# Reading a nanobody interface on a bacterial JAB domain protein, one trial at a time

## The target and its site

The target is a JAB domain-containing protein from Faecalibacterium, and the chain used here may be only one domain of it. The JAB fold is best known from metal-dependent proteases that remove ubiquitin-like tags.

Target sequence: MLITESLYNLLYNLPSAPPEMGGLLGQSKNTINTIFVDSGKISFRKSCQYVPNELLLNQTISDWDAQGIIFKGIFHTHKEGHGCQCLSSADIVYIRSIMNAYVKKLYFPIVIPHTGVFPYLAVYDQLSGLSITPEELNLTL

The binder is a nanobody, a single antibody domain that makes contact mostly through three loops, CDR1 to CDR3. Its residues are numbered straight along the chain, not by an antibody scheme.

Starting binder: DVQLQESGGGLVQAGGSLRLSCAASGSTDRIHVMGWWRQAPGKEREFVARIGVFGTTTLADSVKGRFTISIDSAENTLALQMNRLKPEDTAVYYCFAKAGRDYWGQGTQVTVSS

Predicted structure:
């Protein structure tokens, strides 16, 4: 996953979970350089998990498209210091609900504030179905 | 580029049902909206339905409660289920996709007889 240093520093300095937060990553000029932070839906269960505001996120994707910014991924935060760098079972269920024949390739980075950004690439293939693999993070200016 | 191919159009009696399908091919990794528009003879093209990345749907008021838009996982196609069809639903139905720009299918004819 190729991102700008400024975007990496912004992600690195996000608030620690709990609560988890998330948002969108956007690309222009072949580099992920745009972010939209989403605090997520409020739940009666007071879940610490990130639950996206889907209508708001779809509006943002459409606004980005009009500006030439390509939607490339959905990030969320885990707990600083001790957060898992891996996707939870709930994260995998959520990714599976998004990925389909028309949403074929997205990044799902885990952000652990003050530790790092751990990208995953989800790819939907008509023959093999959904695959989710860890990816390297590459920084550029 | 994205290529879109509609299927499932035809002749149906009023009150009947029809299911349209749209297959997308080519550079589909940027698709973030799929949907349907229609054009009746002598009228401008009008919005019917769309589906976004997070599965959120929007339908035109004229088709709410009668039409359903979905992604068919078994066929890997966009689907439009049209129930309780009326003669005013007679049109050419176009699949569309947004992926950096707008892409359109060639259209499929739906004819609803009274």
């Amino acid at each position: 996953m190729l991102i700008t240093e400024s975007l990496y520093n912004l992600l690195y300095n996000l608030p620690s979970a709990p609560p988890e937060m998330g948002g969108l990553l956007g690309q222009s000029k072949n580099t992920i350089n745009t972010i939209f932070v989403d605090s997520g839906k409020i739940s009666f269960r007071k879940s610490c998990q990130y639950v996206p505001n889907e209508l708001l996120l779809n509006q943002t994707i459409s606004d980005w498209d009009a500006q030439g910014i390509i939607f490339k991924g959905i990030f969320h935060t885990h707990k600083e210091g001790h957060g898992c760098q891996c996707l939870s079972s709930a994260d995998i269920v959520y990714i599976r609900s998004i990925m389909n024949a028309y949403v074929k390739k997205l990044y799902f980075p885990i952000v652990i504030p003050h530790t790092g950004v751990f990208p995953y690439l989800a790819v939907y293939d008509q023959l093999s179905g959904l695959s989710i693999t860890p990816e390297e993070l590459n920084l550029t200016l | 580029d994205v290529q879109l191919q509609e299927s499932g159009g035809g002749l149906v009696q009023a009150g009947g049902s029809l299911r349209l399908s749209c297959a997308a091919s080519g550079s589909t990794d940027r698709i973030h909206v799929m949907g349907w528009w229609r054009q009746a003879p002598g009228k401008e093209r009008e919005f019917v339905a769309r589906i976004g990345v997070f599965g959120t749907t929007t339908l035109a008021d004229s088709v709410k409660g009668r039409f359903t838009i979905s992604i068919d996982s078994a066929e890997n196609t966009l689907a439009l289920q049209m129930n309780r069809l009326k003669p005013e639903d007679t049109a050419v139905y176009y699949c569309f996709a947004k992926a950096g720009r707008d892409y359109w299918g060639q259209g499929t004819q739906v004819t609803v007889s009274s």

All structures and binding outcomes below were computed, not measured in a lab.

The site combines a helical surface (Glu54, Leu57, Asn58, Ile61, Asp65, Ile98), strand residues (Phe71, Lys72, Ile74, Lys105) and a loop running from Asn100 to Lys104. In the starting model, the binder's CDR2 lay over the helices, with Phe54 among the target's Leu57, Ile74, Tyr94 and Ile98. CDR1 and nearby framework residues met the loop around the target's Tyr102. Each trial changed two binder residues in the template, meaning the best design so far.

## CDR1 and CDR2 over the helices

Trial 1 was H32F/T56I. In terms of predicted binding, it was neither a gain nor a loss relative to the template, which stayed as it was. His32, in CDR1, had packed against the target's Ile61 and Asp65; Phe32 kept both and added Ser62. At the end of CDR2, Ile56 gave up Thr56's hydrogen bond to the target's Asn58 but still packed there. The added apolar contact may have offset the lost polar one.

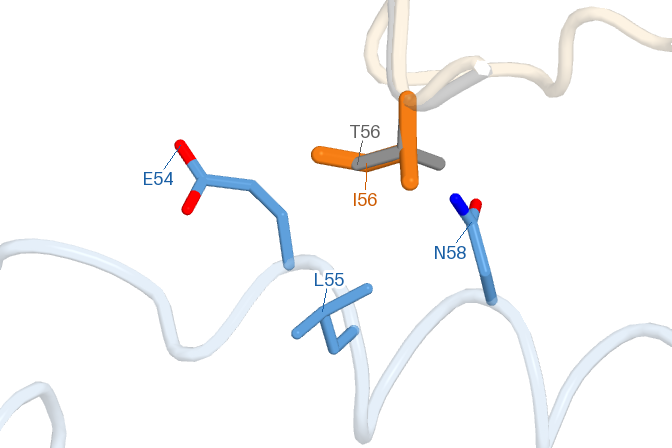
Close-up of T56I near the target's Glu54, Leu55 and Asn58, with the old side chain in gray, the new one in orange and the target's residues in blue. In every panel, a dashed line is a polar contact in that particular model; a bond that most other predictions lack is treated as absent in the text.

Trial 2 modified the binder through T28H/G52D, and its predicted affinity for the target rose, so this pair entered the template. In CDR1, Thr28 had hydrogen-bonded to the target's Lys104, whereas His28 packed against it. In CDR2, Gly52 had hardly met the target's Asn58; Asp52 packed on it. A likely reason is that both new side chains offered more surface to the target, though the pair cannot be separated.

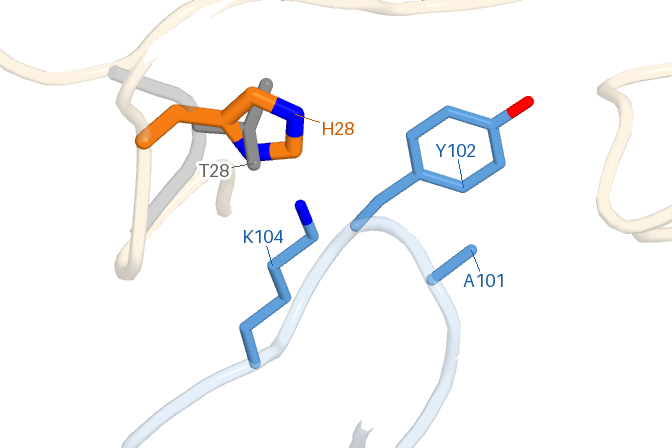
Close-up of T28H beside the target's Ala101, Tyr102 and Lys104.

Trial 3 was D52S/V53T, flagged as a probable affinity loss by the model; the template was kept. Ser52 still packed on the target's Asn58. Next to it in CDR2, Val53 had sat firmly against the target's Phe71 and Val103, and Thr53 touched that area only lightly. Placing a more polar side chain against apolar neighbors probably contributed.

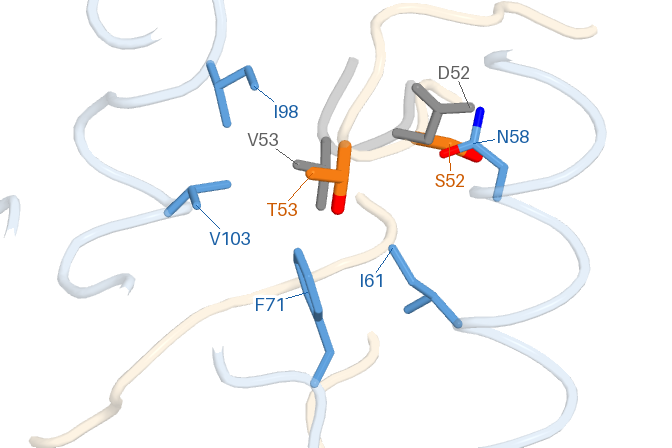
Close-up of V53T and D52S near the target's Asn58, Ile61, Phe71, Ile98 and Val103.

## The start of CDR1 and its surroundings

Trial 4 tried G26Q/R101K; binding to the target held steady, per model, and the template did not change. Gln26, at the start of CDR1, picked up packing on the target's Lys104 while His28 lost its own, so one contact may simply have replaced the other. In CDR3, neither Arg101 nor Lys101 had a steady target contact, and the swap kept the positive charge.

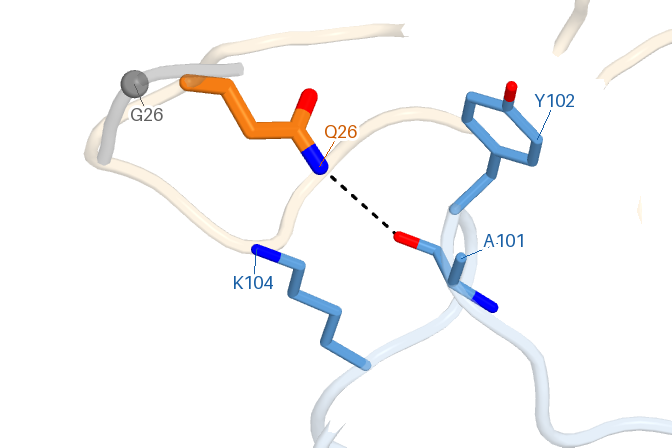
Close-up of G26Q with the target's Ala101, Tyr102 and Lys104.

Trial 5 was H28T/D52Q, predicted to be neither a gain nor a loss relative to the template, which was retained. Thr28 made only slight contact with the target's Tyr102 and Lys104, while Gln52 still packed on Asn58. Elsewhere, the binder's Arg30 formed a salt bridge with the target's Asp65, but framework Asn76 lost its hydrogen bond to Tyr124. These shifts may have balanced out.

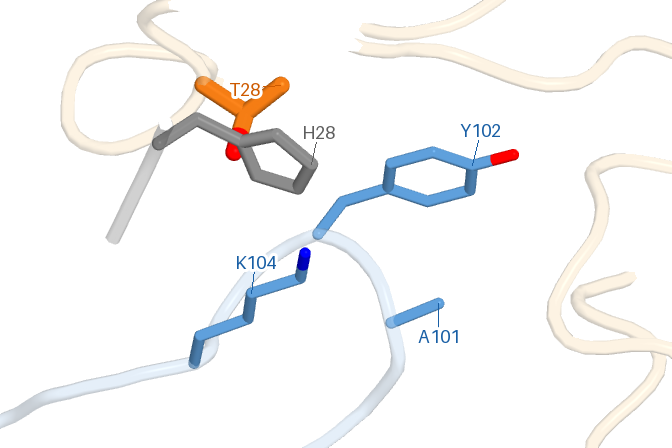
Close-up of H28T with the target's Ala101, Tyr102 and Lys104.

Trial 6 modified the binder through H32Y/V53R, and its predicted affinity fell sharply, leaving the template in place. Tyr32 kept the contacts of His32 and added packing and a hydrogen bond to the target's Ser62. Arg53 still packed on the target's Phe71 and Val103, so the contact list alone does not explain the drop. The likeliest cost is a charged side chain held against apolar ones.

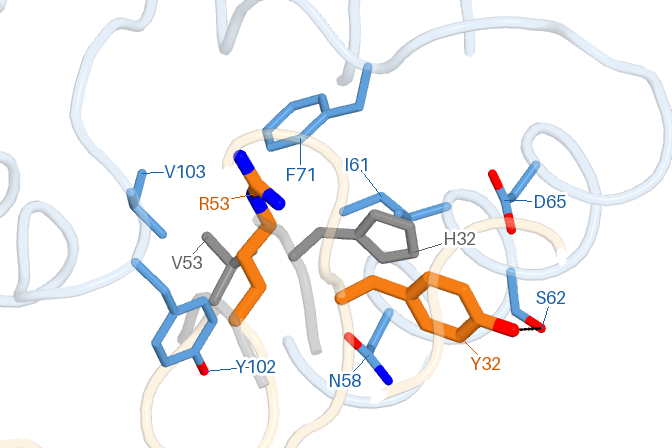
Close-up of V53R and H32Y near the target's Asn58, Ile61, Ser62, Asp65, Phe71, Tyr102 and Val103.

Trial 7 was H28N/F54E, flagged as a large probable affinity loss; the template stood. Phe54, at the tip of CDR2, had packed on the target's Glu54, Leu57, Asn58, Ile74, Tyr94 and Ile98. With the new pair, the model could not place the binder reliably, so no new contacts can be read. Glu54 in the binder would bring negative charge to a largely apolar patch that also holds the target's own Glu54, a plausible reason for the loss. The share due to Asn28 is unknown.

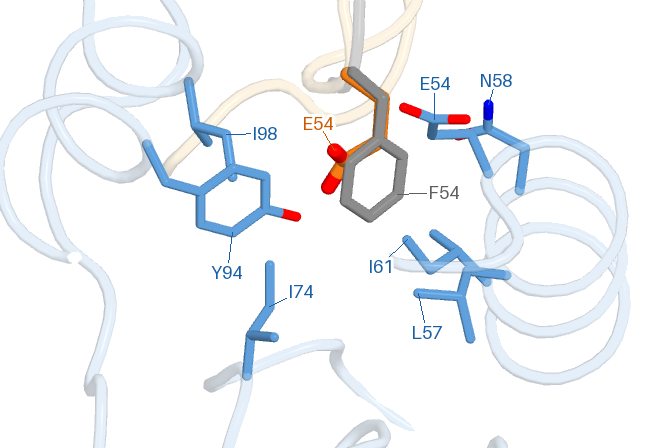
Close-up of F54E laid onto the earlier design's pose, with the target's Glu54, Leu57, Asn58, Ile61, Ile74, Tyr94 and Ile98.

Trial 8 tried H28T/D52V; binding held steady, per model, and the template carried on unchanged. Thr28 again made only light contact with the target's Tyr102 and Lys104. Val52 packed on the target's Asn58, as Asp52 had. That contact evidently does not depend on charge, which may be why the substitution was tolerated.

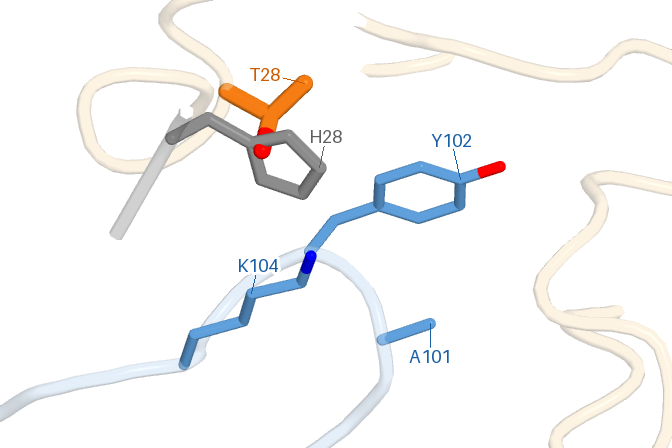
Close-up of H28T alongside the target's Ala101, Tyr102 and Lys104.

## Middle of CDR1, and CDR3

Trial 9 was D29R/H32V, in predicted binding a large step backward from the template, which was kept. Asp29 had paired backbone to backbone with the target's Lys105; Arg29 had no steady contact. Val32 still packed on the target's Ile61 and Asp65. Reversing the charge at position 29, close to the target's lysines, is the likelier source of trouble, though the trial does not isolate it.

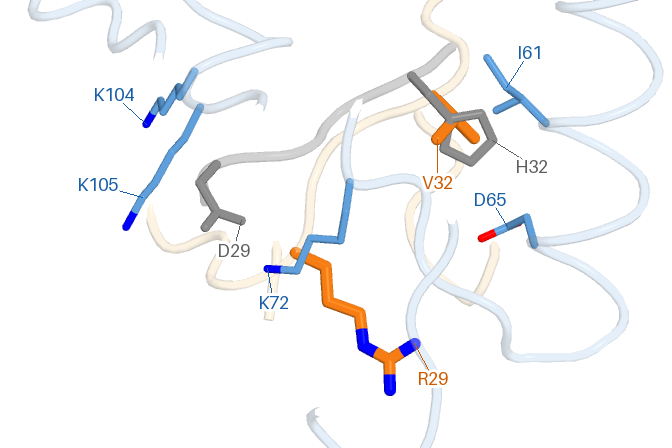
Close-up of H32V and D29R near the target's Ile61, Asp65, Lys72, Lys104 and Lys105.

Trial 10 modified the binder through V53S/G100L, and its predicted affinity fell a long way; the template remained. Val53 had packed on the target's Phe71 and Val103, and Gly100, in CDR3, had made a backbone hydrogen bond to Asp65. The variant had no reliable modelled pose, so the fate of either contact is uncertain. Ser53 offers less apolar surface and Leu100 needs more room than glycine; either could have hurt.

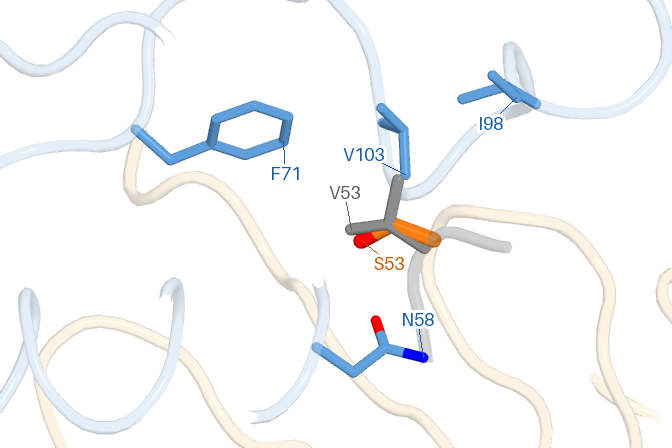
Close-up of V53S with the target's Asn58, Phe71, Ile98 and Val103.

## CDR1 against the strands, and the tip of CDR2

Trial 11 was R30V/G55R, flagged as a probable affinity gain, and both substitutions joined the template. In CDR1, Arg30 had packed on the target's Ile70; Val30 packed instead on Phe71, Val103 and Leu106. In CDR2, Gly55 had no steady contact, while the side chain of Arg55 hydrogen-bonded to the backbone of the target's Ser97. Asp29 also gained a salt bridge with the target's Lys72. Apolar matching at position 30 probably helped, but the credit is shared.

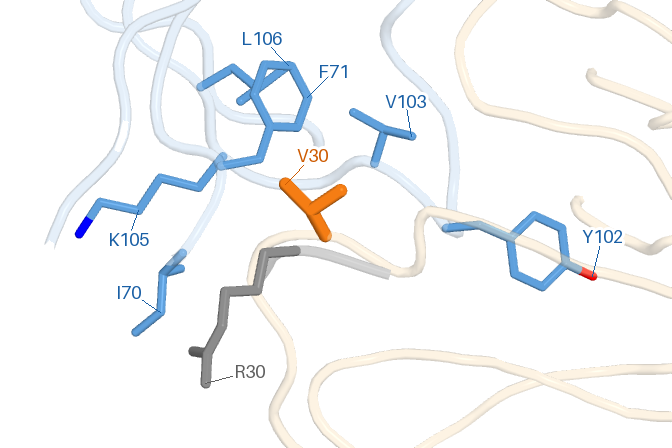
Close-up of R30V near the target's Ile70, Phe71, Tyr102, Val103, Lys105 and Leu106.

Trial 12 tried D29S/V30H; binding dropped, per model, and the template was not replaced. Asp29 had held a salt bridge with the target's Lys72 and backbone hydrogen bonds with Lys104 and Lys105, while Ser29 had no steady contact. His30 exchanged Val30's apolar neighbors for the target's Ile70. Losing the negative charge beside the lysines is a reasonable explanation, with the change at position 30 possibly adding to it.

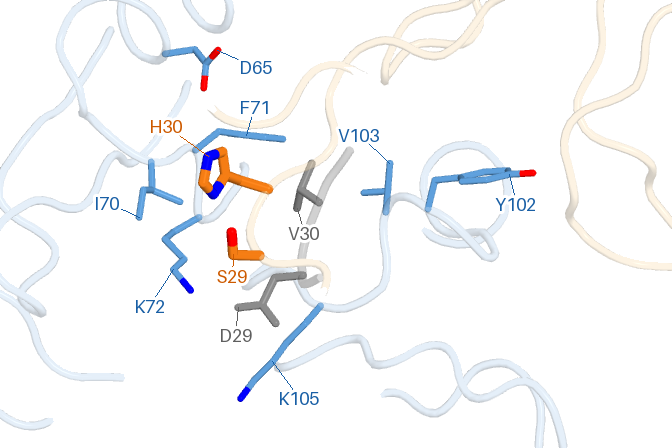
Close-up of V30H and D29S near the target's Asp65, Ile70, Phe71, Lys72, Tyr102, Val103 and Lys105.

Trial 13 was G26L/R55S, predicted to be neither a gain nor a loss relative to the template, which went forward as before. Leu26 made a backbone hydrogen bond to the target's Lys104. Ser55 only grazed Ser97, without the hydrogen bond of Arg55, and His28 lost its contacts with the target's loop. Given those losses, the contacts do not clearly explain why the prediction held level.

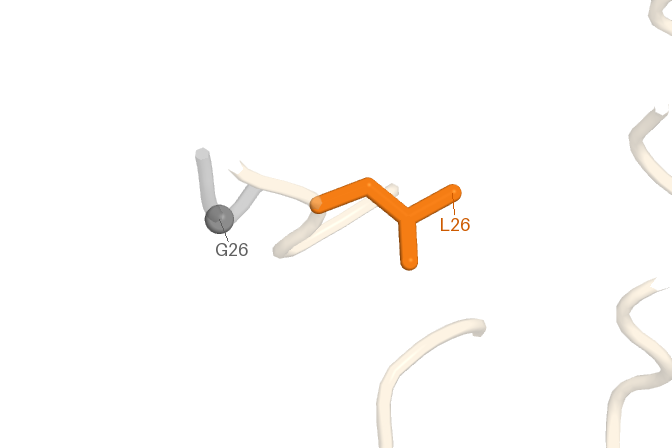
Close-up of G26L, with no target residue close enough to be drawn.

Trial 14 modified the binder through M34E/T56A, and its predicted affinity fell; the template was kept. Met34, at the end of CDR1, and its replacement Glu34 both packed on the target's Tyr102. Thr56 and Ala56 each made only light contacts in CDR2. As the contacts changed little, the best guess is the cost of burying a charge at position 34.

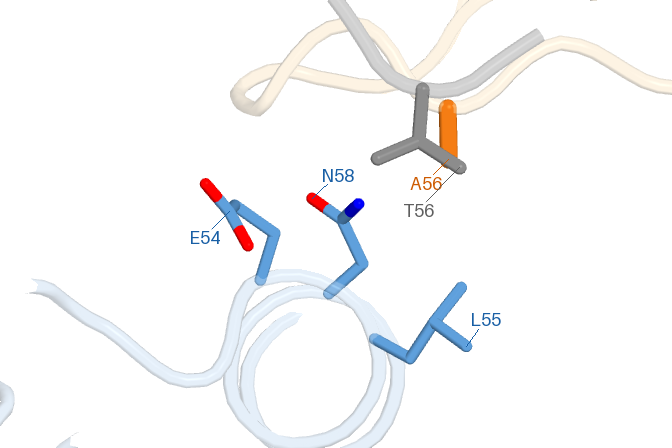
Close-up of T56A with the target's Glu54, Leu55 and Asn58.

Trial 15 was H28W/F54I, flagged as a probable affinity gain, and the pair became part of the template. Trp28 kept packing on the target's Tyr102 and Lys104, and its side chain hydrogen-bonded to the backbone of Ala101 and Tyr102. Ile54 held the apolar patch around the target's Leu57, Ile74 and Ile98, adding Ile61 and a backbone hydrogen bond to Asn58. Broader aromatic contact from Trp28 is one likely contributor, but the two effects were not separated.

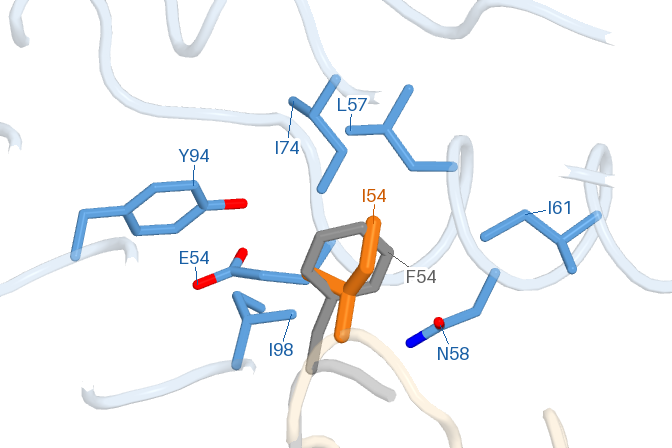
Close-up of F54I with the target's Glu54, Leu57, Asn58, Ile61, Ile74, Tyr94 and Ile98.

Trial 16 tried I31D/T56R; binding dropped steeply, per model, and the template stayed. Ile31, in CDR1, had packed on the target's Tyr102 and paired with its backbone, whereas Asp31 had no steady contact. Arg56 kept only Leu55 of the contacts made by Thr56. Swapping an apolar side chain for a charged one against Tyr102 is the likelier main cost, though Arg56 may have added to it.

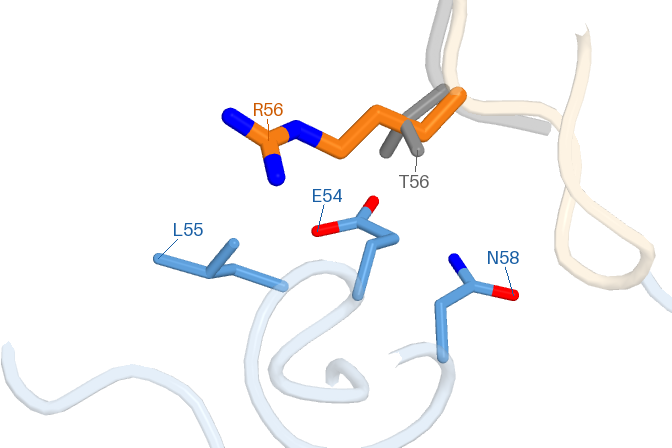
Close-up of T56R with the target's Glu54, Leu55 and Asn58.

Trial 17 was D52N/I54D, in predicted binding a step backward from the template, which was left unchanged. Asn52 still packed on the target's Asn58. Asp54 lost the apolar contacts of Ile54, keeping packing on the target's Glu54 and a hydrogen bond to Asn58. It also sat close to Glu54 with the same charge, so repulsion probably joined the loss of apolar packing.

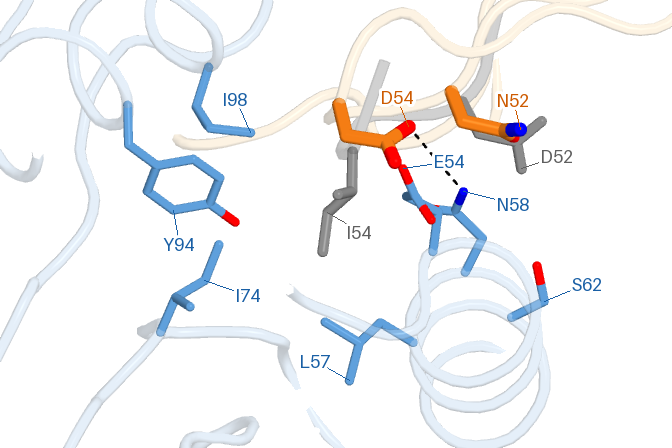
Close-up of I54D and D52N near the target's Glu54, Leu57, Asn58, Ser62, Ile74, Tyr94 and Ile98.

## The best design

The overall best was the design from trial 15. It differs from the start by T28W, R30V, G52D, F54I and G55R, and is predicted to bind far better.

Final binder: DVQLQESGGGLVQAGGSLRLSCAASGSWDVIHVMGWWRQAPGKEREFVARIDVIRTTTLADSVKGRFTISIDSAENTLALQMNRLKPEDTAVYYCFAKAGRDYWGQGTQVTVSS

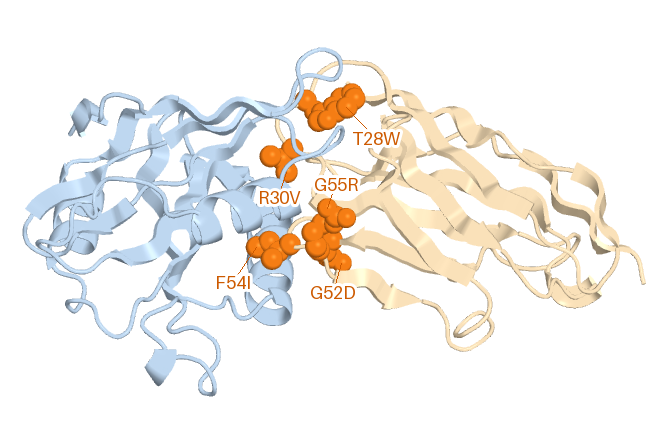
The whole final complex, with the target in pale blue, the binder in pale orange and the side chains that differ from the start shown as orange spheres.

## What this target wants from a binder

Every trial changed two residues, so these lessons describe what the predictions favor, not proven single effects.

The center of CDR2 carries much of the interface. Position 54 wants a sizeable apolar side chain, Phe or Ile, for the target's Leu57, Ile74 and Ile98; both acidic replacements came with losses. Position 53 favors Val against Phe71 and Val103, since Thr, Ser and Arg all appeared in weaker designs.

In CDR1, position 29 favors Asp near the target's Lys72, Lys104 and Lys105; Arg and Ser both coincided with losses. Val suits position 30, and Ile suits position 31 against Tyr102. Position 28 can reach the same loop: Trp was in the best design, while His and Thr were hard to tell apart. Met34 is better left apolar, on the evidence of one paired trial.

Other positions look more forgiving. Position 52 accepted Asp, Gln or Val, and position 26 accepted Gln or Leu. Arg55 gains a hydrogen bond, yet Ser55 came with no predicted loss. At position 56, Thr and Ile both served, while Ala and Arg appeared only in losing pairs. Phe32 was tolerated, but the losses seen with Tyr32 and Val32 may belong to their partners. Gly100 is best left alone until it is tested separately.

Above all, avoid putting charge into the apolar contacts, especially negative charge near the target's Glu54, and avoid positive charge beside its lysines.